Changing an antibody against a NIPSNAP family protein

The binder, an antibody Fv, covers a surface of a NIPSNAP family protein from Alphaproteobacteria where strands, helices and loops meet. Its heavy chain lies over a charged strand and nearby loops, while its light chain reaches an aromatic pocket between the strands and helices.

Target: MRYELRIYEPQEGRAEALRQRFEQHVLRIFPRHGIEVVGVFAPEPADGRLCYLTRFPDGAASEAAWARFNADAEWRDIKAASEREAGGPLMKAQSVTVLAALRPELALG

Starting design: VH: EVQLVESGGGLVKPGGSLKLSCAASGFIVRKKDMSWVRQSPEKRLEWVAEVKKYGDEKYYPDTLTGRFTISRDNAKNTLYLEMTSLRSEDTAMYYCASDVKNKNYWGQGTLVTVSA VL: DIVMTQSPSSLAVSVGEKVTMSCRSSQSLLAGPDGDDALAWFQQKPGQSPKMLIYWATYRESGVPDRFTGSGSGTDFTLTISSVQAEDLAVYYCKQDYKGPTFGGGTKLEIK

Modelled complex:
């Protein structure tokens, strides 16, 4: 099992839009492409970033799943619409940390 | 109006030290990622330091780690670059830069010349 | 370090001509799930500091004329000026922001 911890940093003034797009659309589309979310988080205190943890069988599955998601027509339309409304991209930066489970017998959800 | 004004450059001998300042107006330095970038006489651009707004984390190229230190004084709304053990290859125009309201801004630069 | 290679090193064109210039990275700059590349283009006019034109490979900075277009993905990127104006005299730099930012060597654009 390969885990990926992703942290999205919003463009200034676009944190709410980024979070809403993620929660209302992105999370719904992820399963279509085999992207399994095992947790969604925000820093405390809130600073506009969002964090989530995904899980894949291996690195090749991860690469293929993200490629399929990025090519998804519904996603491309949602991204374009949100960016037109905001006047540009919603995300300023993303970090990805690849993780392996030290205790795979412990449930993550 | 967003403005970045660098100062503190000058002529220094090899092995010497300088501390550059970048006075900011129109935004709060603590709330932004801030960077120093230098441009050599050959016009090559090189990133030399960054401080992140999240956790005040500081990053440098490996070749400059230990010689250059980025810091900021939030009360004075000012970014600093402390440079030590200066060498002739450190001769450059030094710029500070930041993104404010989703737009990239640079100062006018301050010239550092390292020469015997 | 990610090496950024720009070509040509210089070129001269007349007002109204189309210009393309190239930037190649030593490794892929894909940064996010939406396929955006961590590649920016900067313009530096004589005597001025650099100014960002393009970020995320294809997005124009506010106030940048639409004659400037960024394109490409992965390792190969292009800046296109569809109809060069006299004020476009500058050196153009690409920058990656994927891992420890690095700049290309620049392309000098001269106007005949």
């Amino acid at each position: 099992m390969r885990y990926e911890l992703r942290i999205y940093e919003p463009q200034e003034g676009r944190a709410e839009a980024l979070r809403q797009r993620f929660e209302q659309h992105v999370l719904r589309i992820f399963p279509r492409h085999g992207i399994e979310v095992v947790g969604v988080f925000a820093p405390e205190p809130a600073d506009g970033r969002l964090c989530y943890l995904t899980r894949f069988p291996d690195g090749a599955a991860s690469e293929a799943a993200w490629a399929r998601f990025n090519a998804d027509a519904e996603w491309r339309d949602i991204k374009a619409a949100s960016e037109r409304e905001a006047g540009g991209p919603l995300m300023k930066a993303q970090s990805v940390t690849v993780l392996a489970a030290l205790r795979p017998e412990l449930a993550l959800g | 109006e967003v403005q970045l004004v660098e100062s503190g450059g000058g002529l220094v001998k090899p092995g010497g030290s300088l501390k550059l300042s970048c006075a900011a107006s129109g935004f709060i330095v603590r709330k932004k990622d801030m960077s120093w970038v230098r441009q050599s006489p050959e016009k090559r651009l090189e990133w030399v330091a960054e401080v992140k707004k999240y956790g005040d984390e500081k990053y440098y190229p490996d070749t400059l780690t230990g010689r250059f230190t980025i810091s900021r004084d939030n009360a004075k709304n000012t970014l600093y670059l402390e440079m030590t053990s200066l060498r002739s290859e450190d001769t450059a125009m030094y710029y500070c830069a930041s993104d404010v309201k989703n737009k990239n801004y640079w100062g006018q630069g301050t010239l550092v010349t390292v020469s015997a | 370090d990610i090496v950024m290679t720009q070509s040509p090193s210089s070129l001269a064109v007349s007002v109204g001509e189309k210009v393309t210039m190239s930037c190649r990275s030593s490794q892929s700059l894909l940064a996010g799930p939406d396929g955006d590349d961590a590649l920016a283009w900067f313009q530096q006019k004589p005597g001025q500091s650099p100014k960002m034109l393009i970020y995320w490979a294809t997005y124009r900075e506010s106030g940048v004329p639409d004659r400037f277009t960024g394109s490409g993905s992965g390792t190969d990127f292009t800046l296109t000026i569809s109809s060069v104006q006299a004020e476009d005299l500058a050196v153009y730099y690409c920058k990656q922001d994927y891992k420890g930012p690095t700049f290309g060597g620049g392309t000098k654009l001269e106007i005949k």

All structures and binding effects here are computed predictions, not measurements. Numbering is sequential along each chain. Binder residues are marked heavy or light, and unmarked residues are the target's. Each mutant is built on and compared with the parent sequence, the best design so far.

1. Q: Light Ala31 makes a backbone hydrogen bond with Gln94, and light Tyr59 hydrogen-bonds to Lys79 and Glu83. Light A31L with Y59R would impair recognition of the target. True? A: True, predicted recognition is impaired, and the parent stays. The leucine packs on Gln94, while the arginine pairs with Glu83 but sits near positive Lys79. Tyrosine may suit this mixed-charge pair better, though either change could be responsible.

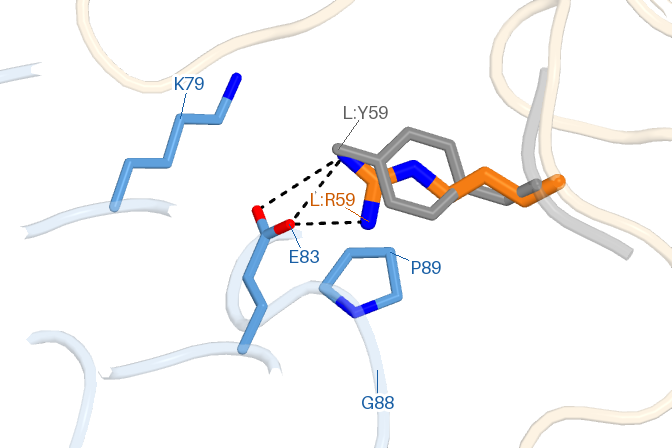
Light Y59R near Lys79, Glu83 and Pro89, with the old side chain gray, the new one orange and target residues blue. Here and below, any dashes link polar atoms that lie close in one sampled model; the text counts only contacts that most of the models share.

2. Q: Heavy Lys101 and Asn102 hydrogen-bond with Glu12, and light Asp34 rests on Trp75 and Lys79. My budget covers only mutants that improve binding. Does heavy K101R and N102F plus light D34H qualify? A: It doesn't; predicted binding drops sharply. The complex cannot be modelled reliably, so no contacts explain why.

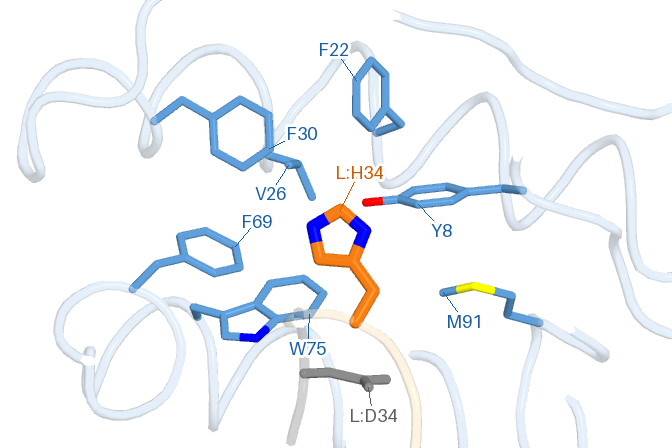
Light D34H with Tyr8, Phe30, Phe69, Trp75 and Met91.

3. Q: Heavy Tyr54 lies against Glu9, Asp47 and Arg49, and heavy Asp99 grazes Lys92. Is heavy Y54W with D99L an improvement or a regression? A: A large predicted regression, with no trustworthy binding position. Extra bulk or the lost negative charge could be to blame.

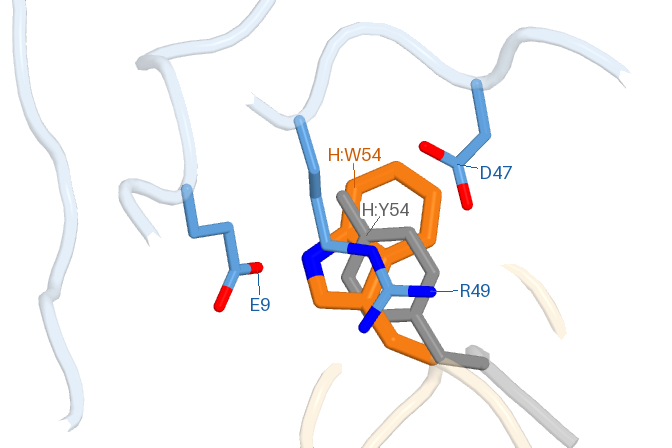
Heavy Y54W with Glu9, Asp47 and Arg49.

4. Q: Heavy Asp99 skims Lys92, heavy Asn102 touches Gln11 and Glu12, and light Gly32 brushes Asn70 and Gln94. With heavy D99N and N102F plus light G32D, would the binder hold more firmly? A: No, it is predicted to hold far less firmly, and its placement is uncertain. Both mutants carrying N102F have now fared badly, but each includes other changes.

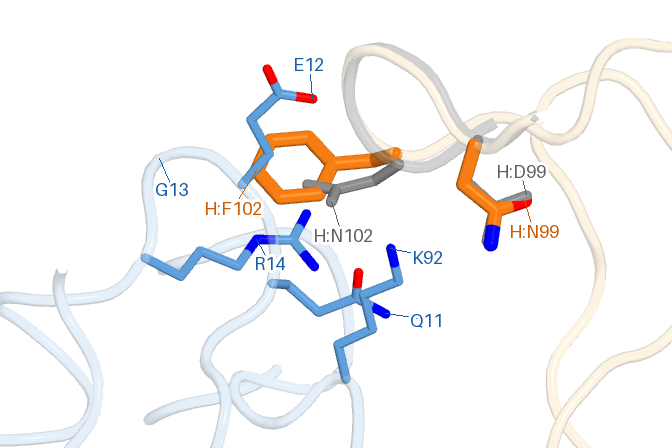
Heavy N102F and D99N, overlaid on the parent's pose, with Gln11, Glu12, Arg14 and Lys92.

5. Q: Heavy Lys101 has a backbone hydrogen bond with Glu12. Heavy K101R alone would impair recognition. True? A: Not true; predicted recognition stays steady, and the parent is kept. Arginine preserves both the bond and the charge, so this change alone is unlikely to explain mutant 2.

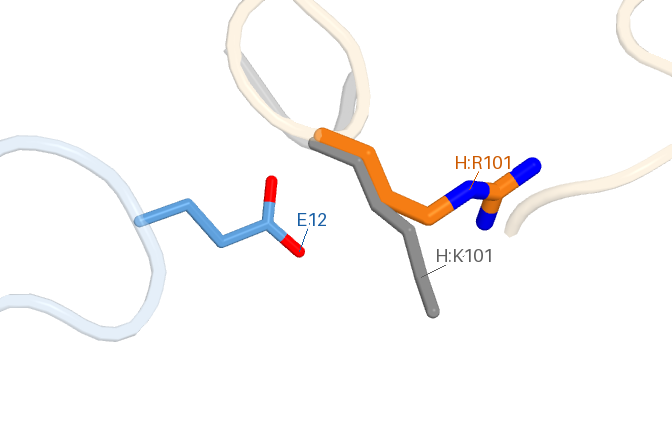
Heavy K101R beside Glu12.

6. Q: The backbone of light Gly35 hydrogen-bonds to Asn70. On a budget for better binders only, does light G35I qualify? A: It doesn't; predicted binding is flat. Isoleucine packs on Gln94, and light Pro33 gains Arg6 and Gln94 but leaves Tyr8. Other contacts in the loop also go, so gains and losses appear to cancel.

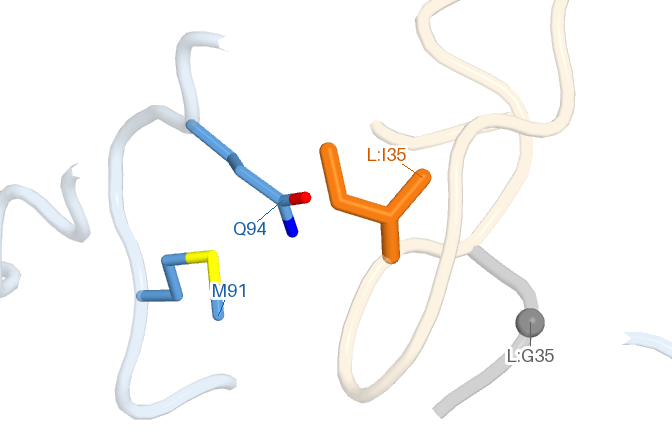
Light G35I with Met91 and Gln94, the parent overlaid on the mutant's pose.

7. Q: Heavy Lys32 forms a salt bridge with Glu12. For binding, is heavy K32N an improvement or a regression? A: Neither; it is predicted to perform on par, and the parent stays. Asparagine makes no lasting contact, and the binder shifts, bringing heavy Lys101 against Glu12. The bridge seems dispensable, perhaps because other contacts compensate.

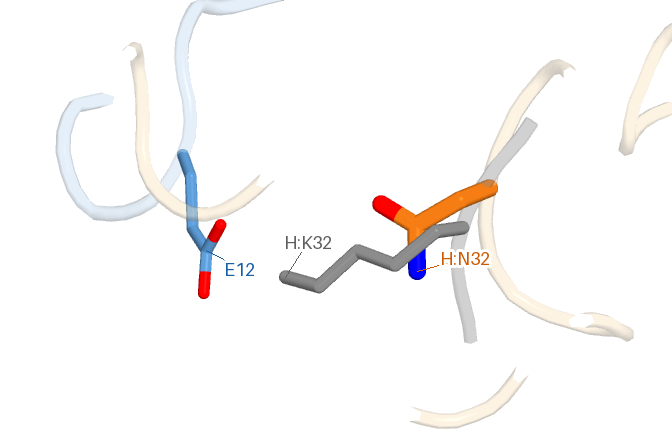
Heavy K32N beside Glu12.

8. Q: Light Pro33 sits against Tyr8, Trp66 and Phe69. Would light P33T hold the target more firmly? A: Yes, more firmly in the prediction, and this becomes the parent sequence. Threonine keeps those aromatic neighbors, adds Phe30, and hydrogen-bonds to Tyr8 and, through the backbone, Trp75. Removing proline's rigid ring may let the loop settle better into the pocket.

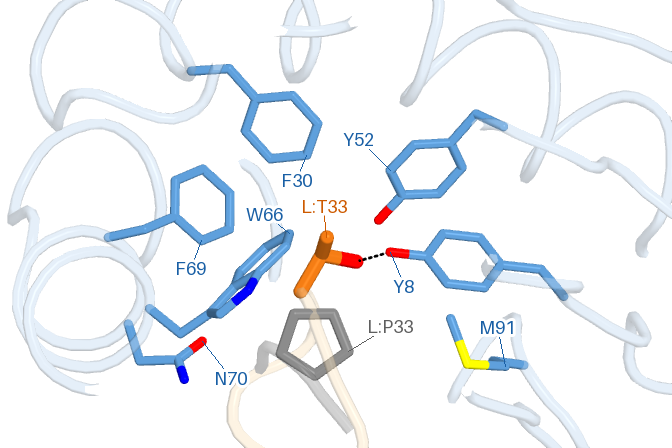
Light P33T among Tyr8, Phe30, Trp66 and Phe69.

9. Q: Light Ala31 has its backbone bond with Gln94, light Thr33 occupies the pocket, and light Trp56 covers Pro89 and Met91 through Ala93. Light A31W, T33S and W56L would impair recognition. True? A: Not true; predicted recognition improves, and all three are carried forward. The new tryptophan lies on Ala93 and Gln94, serine hydrogen-bonds to Tyr8 and Gln94, and leucine retains only Pro89. Broader packing on the strand may help, but the credit cannot be divided.

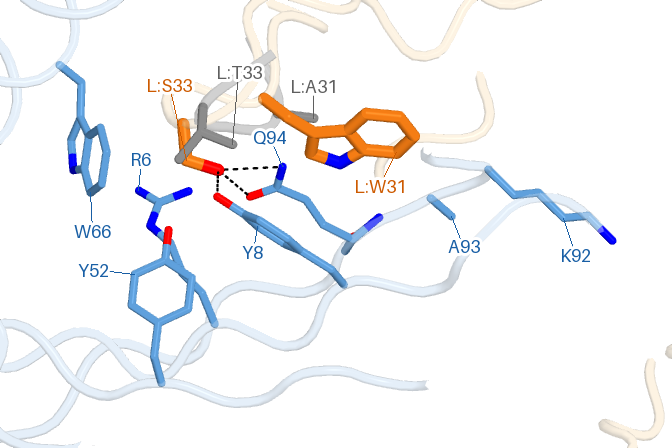
Light T33S and A31W with Arg6, Tyr8, Trp66, Ala93 and Gln94.

10. Q: Heavy Asn102 contacts Gln11 and Glu12, light Ser33 touches Arg6, Tyr8 and Trp66, and light Tyr55 rests on Pro89. If I can fund only improvements, does heavy N102K plus light S33K and Y55R qualify? A: It doesn't; predicted binding falls steeply, leaving no dependable model of the complex. A long, positive lysine in the pocket beside Arg6 is one suspect among the three.

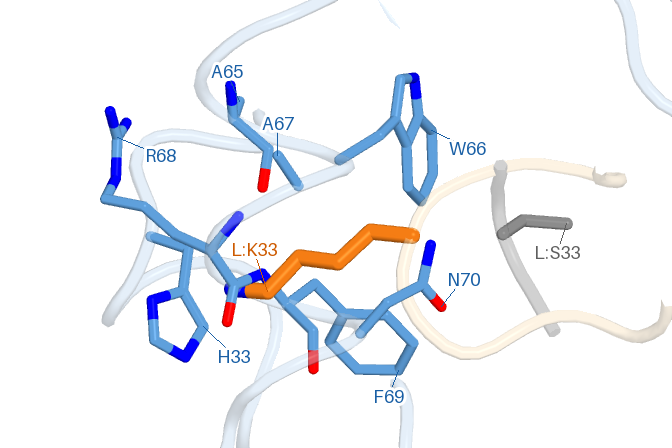
Light S33K, overlaid on the parent's pose, with target residues including Trp66, Phe69 and Asn70.

11. Q: Heavy Asn102 packs on Gln11 and Glu12 and bonds to the latter's backbone. Is heavy N102R an improvement or a regression? A: Neither; predicted binding is on par, so the parent stands. Arginine keeps these contacts and reaches Arg14, where charge repulsion may offset the extra packing.

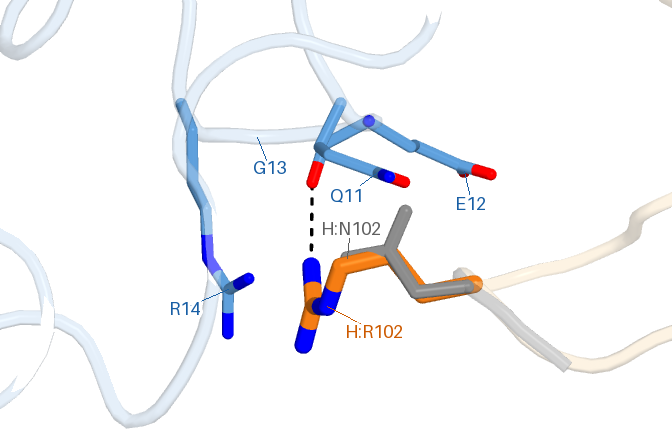
Heavy N102R with Gln11, Glu12, Gly13 and Arg14.

12. Q: Light Ser33 hydrogen-bonds to Tyr8 and Gln94. With light S33A, would the grip be firmer? A: No, it is predicted to be about as firm, and serine stays. Alanine loses both bonds but still nestles against Arg6, Tyr8 and Trp66, suggesting that a compact fit matters more here than the hydroxyl.

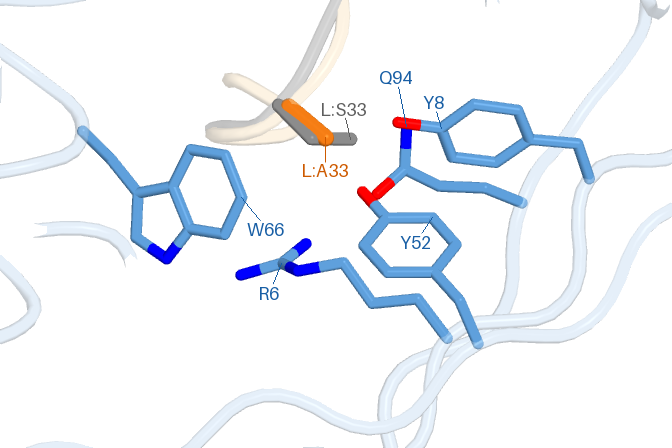
Light S33A with Arg6, Tyr8, Trp66 and Gln94.

13. Q: Heavy Tyr54 lies on Glu9, Asp47 and Arg49, light Leu30 has no stable contact, and light Tyr59 bonds to Lys79 and Glu83. Heavy Y54D plus light L30Y and Y59M would impair recognition. True? A: True, predicted recognition is severely impaired. The new tyrosine bonds to Asn70, but aspartate loses touch with the target and methionine keeps only Pro89. Losing the two original tyrosines' contacts probably outweighs the gain, and aspartate is a poor match for acidic Glu9 and Asp47.

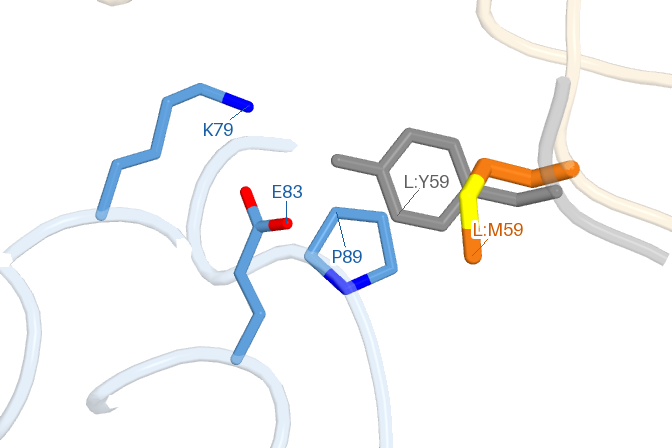
Light Y59M with Lys79, Glu83 and Pro89.

14. Q: Heavy Asn102 touches Gln11 and Glu12, and light Gly32 has a backbone bond to Asn70. With money only for stronger binders, does heavy N102R plus light G32L qualify? A: It qualifies; predicted binding goes up, making this the parent sequence. Arginine again reaches Arg14, while leucine packs along a helix at Trp66, Ala67 and Asn70. Since N102R alone was neutral, the leucine's nonpolar contact probably supplies the gain, despite a few losses nearby.

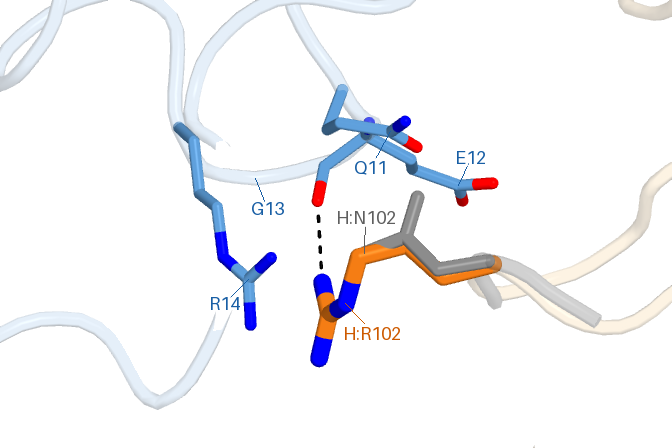
Heavy N102R with Gln11, Glu12, Gly13 and Arg14.

15. Q: Heavy Tyr54 meets Glu9, Asp47 and Arg49, light Leu32 lies along the helix, and light Tyr59 bonds to Lys79 and Glu83. Is heavy Y54W plus light L32R and Y59R an improvement or a regression? A: A large predicted regression, without a credible binding arrangement. Three established contact points change at once, so the cause is unresolved.

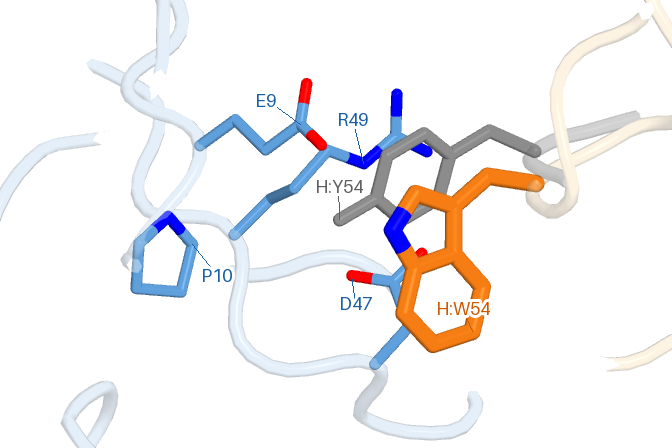
Heavy Y54W, overlaid on the parent's pose, with Glu9, Pro10, Asp47 and Arg49.

16. Q: Heavy Lys52 forms a salt bridge with Glu9, and light Trp31 covers Gln94 and Val96. Would heavy K52H with light W31N hold more firmly? A: No, the predicted hold is much weaker. Histidine makes no consistent contact, and asparagine reaches only Gln94. The lost charge pair, the smaller packing surface or both could account for it.

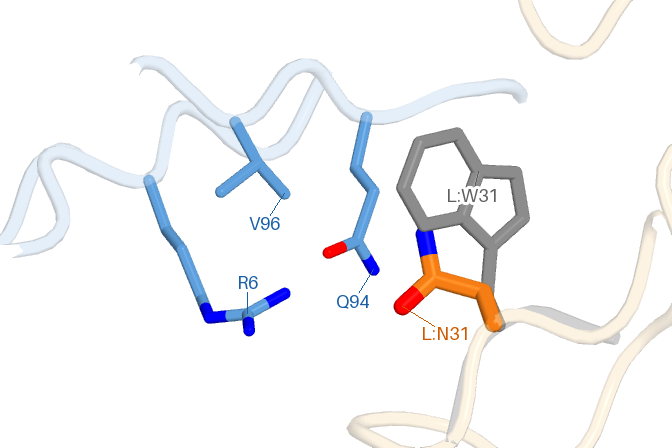
Light W31N with Arg6, Gln94 and Val96.

17. Q: Light Trp31 packs on Gln94 and Val96, and light Ser33 now bonds to Arg6 and Gln94. Light W31A with S33E would impair recognition. True? A: True, predicted recognition is impaired, and the parent is retained. Glutamate gains a salt bridge with Arg6, but alanine hardly reaches Gln94, and light Leu32 slips off Ala67 and Asn70. The new charge pair apparently cannot repay the lost packing.

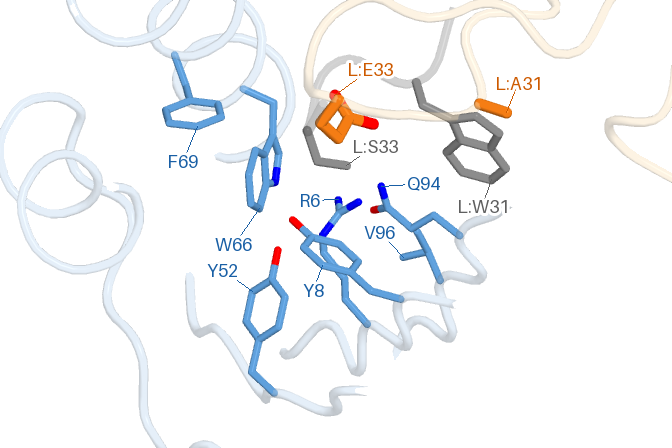
Light S33E and W31A with Arg6, Tyr8, Trp66, Gln94 and Val96.

The best design is mutant 14, which is predicted to bind far better than the start, with a confidently modelled interface. It carries heavy N102R and light A31W, G32L, P33S and W56L.

Final design: VH: EVQLVESGGGLVKPGGSLKLSCAASGFIVRKKDMSWVRQSPEKRLEWVAEVKKYGDEKYYPDTLTGRFTISRDNAKNTLYLEMTSLRSEDTAMYYCASDVKRKNYWGQGTLVTVSA VL: DIVMTQSPSSLAVSVGEKVTMSCRSSQSLLWLSDGDDALAWFQQKPGQSPKMLIYLATYRESGVPDRFTGSGSGTDFTLTISSVQAEDLAVYYCKQDYKGPTFGGGTKLEIK

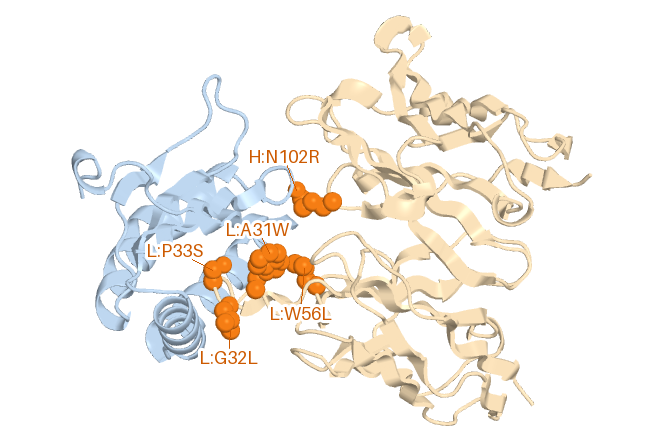
The final complex, target pale blue and binder pale orange, with side chains that differ from the start as orange spheres.

What does this target want? The predictions favor a closely fitting first light-chain loop: a large aromatic at light 31 over Gln94 and Val96, leucine at light 32 against the Trp66 helix, and a small residue at light 33. There, threonine beats proline, and alanine does as well as serine.

They also favor keeping light Tyr59 beside Lys79 and Glu83, heavy Tyr54 on Glu9, Asp47 and Arg49, and the salt bridges from heavy Lys52 to Glu9 and heavy Asp99 to Lys92. Every mutant replacing one of these fares worse, although each includes other changes. Around Glu12 there is more freedom, with asparagine tolerated at heavy 32 and arginine at heavy 101 and 102.

With the same caveat about combined changes, the predictions argue against charged residues at light 32 or 33, phenylalanine at heavy 102, and trading the packing of light Trp31 or Tyr59 for a new salt bridge.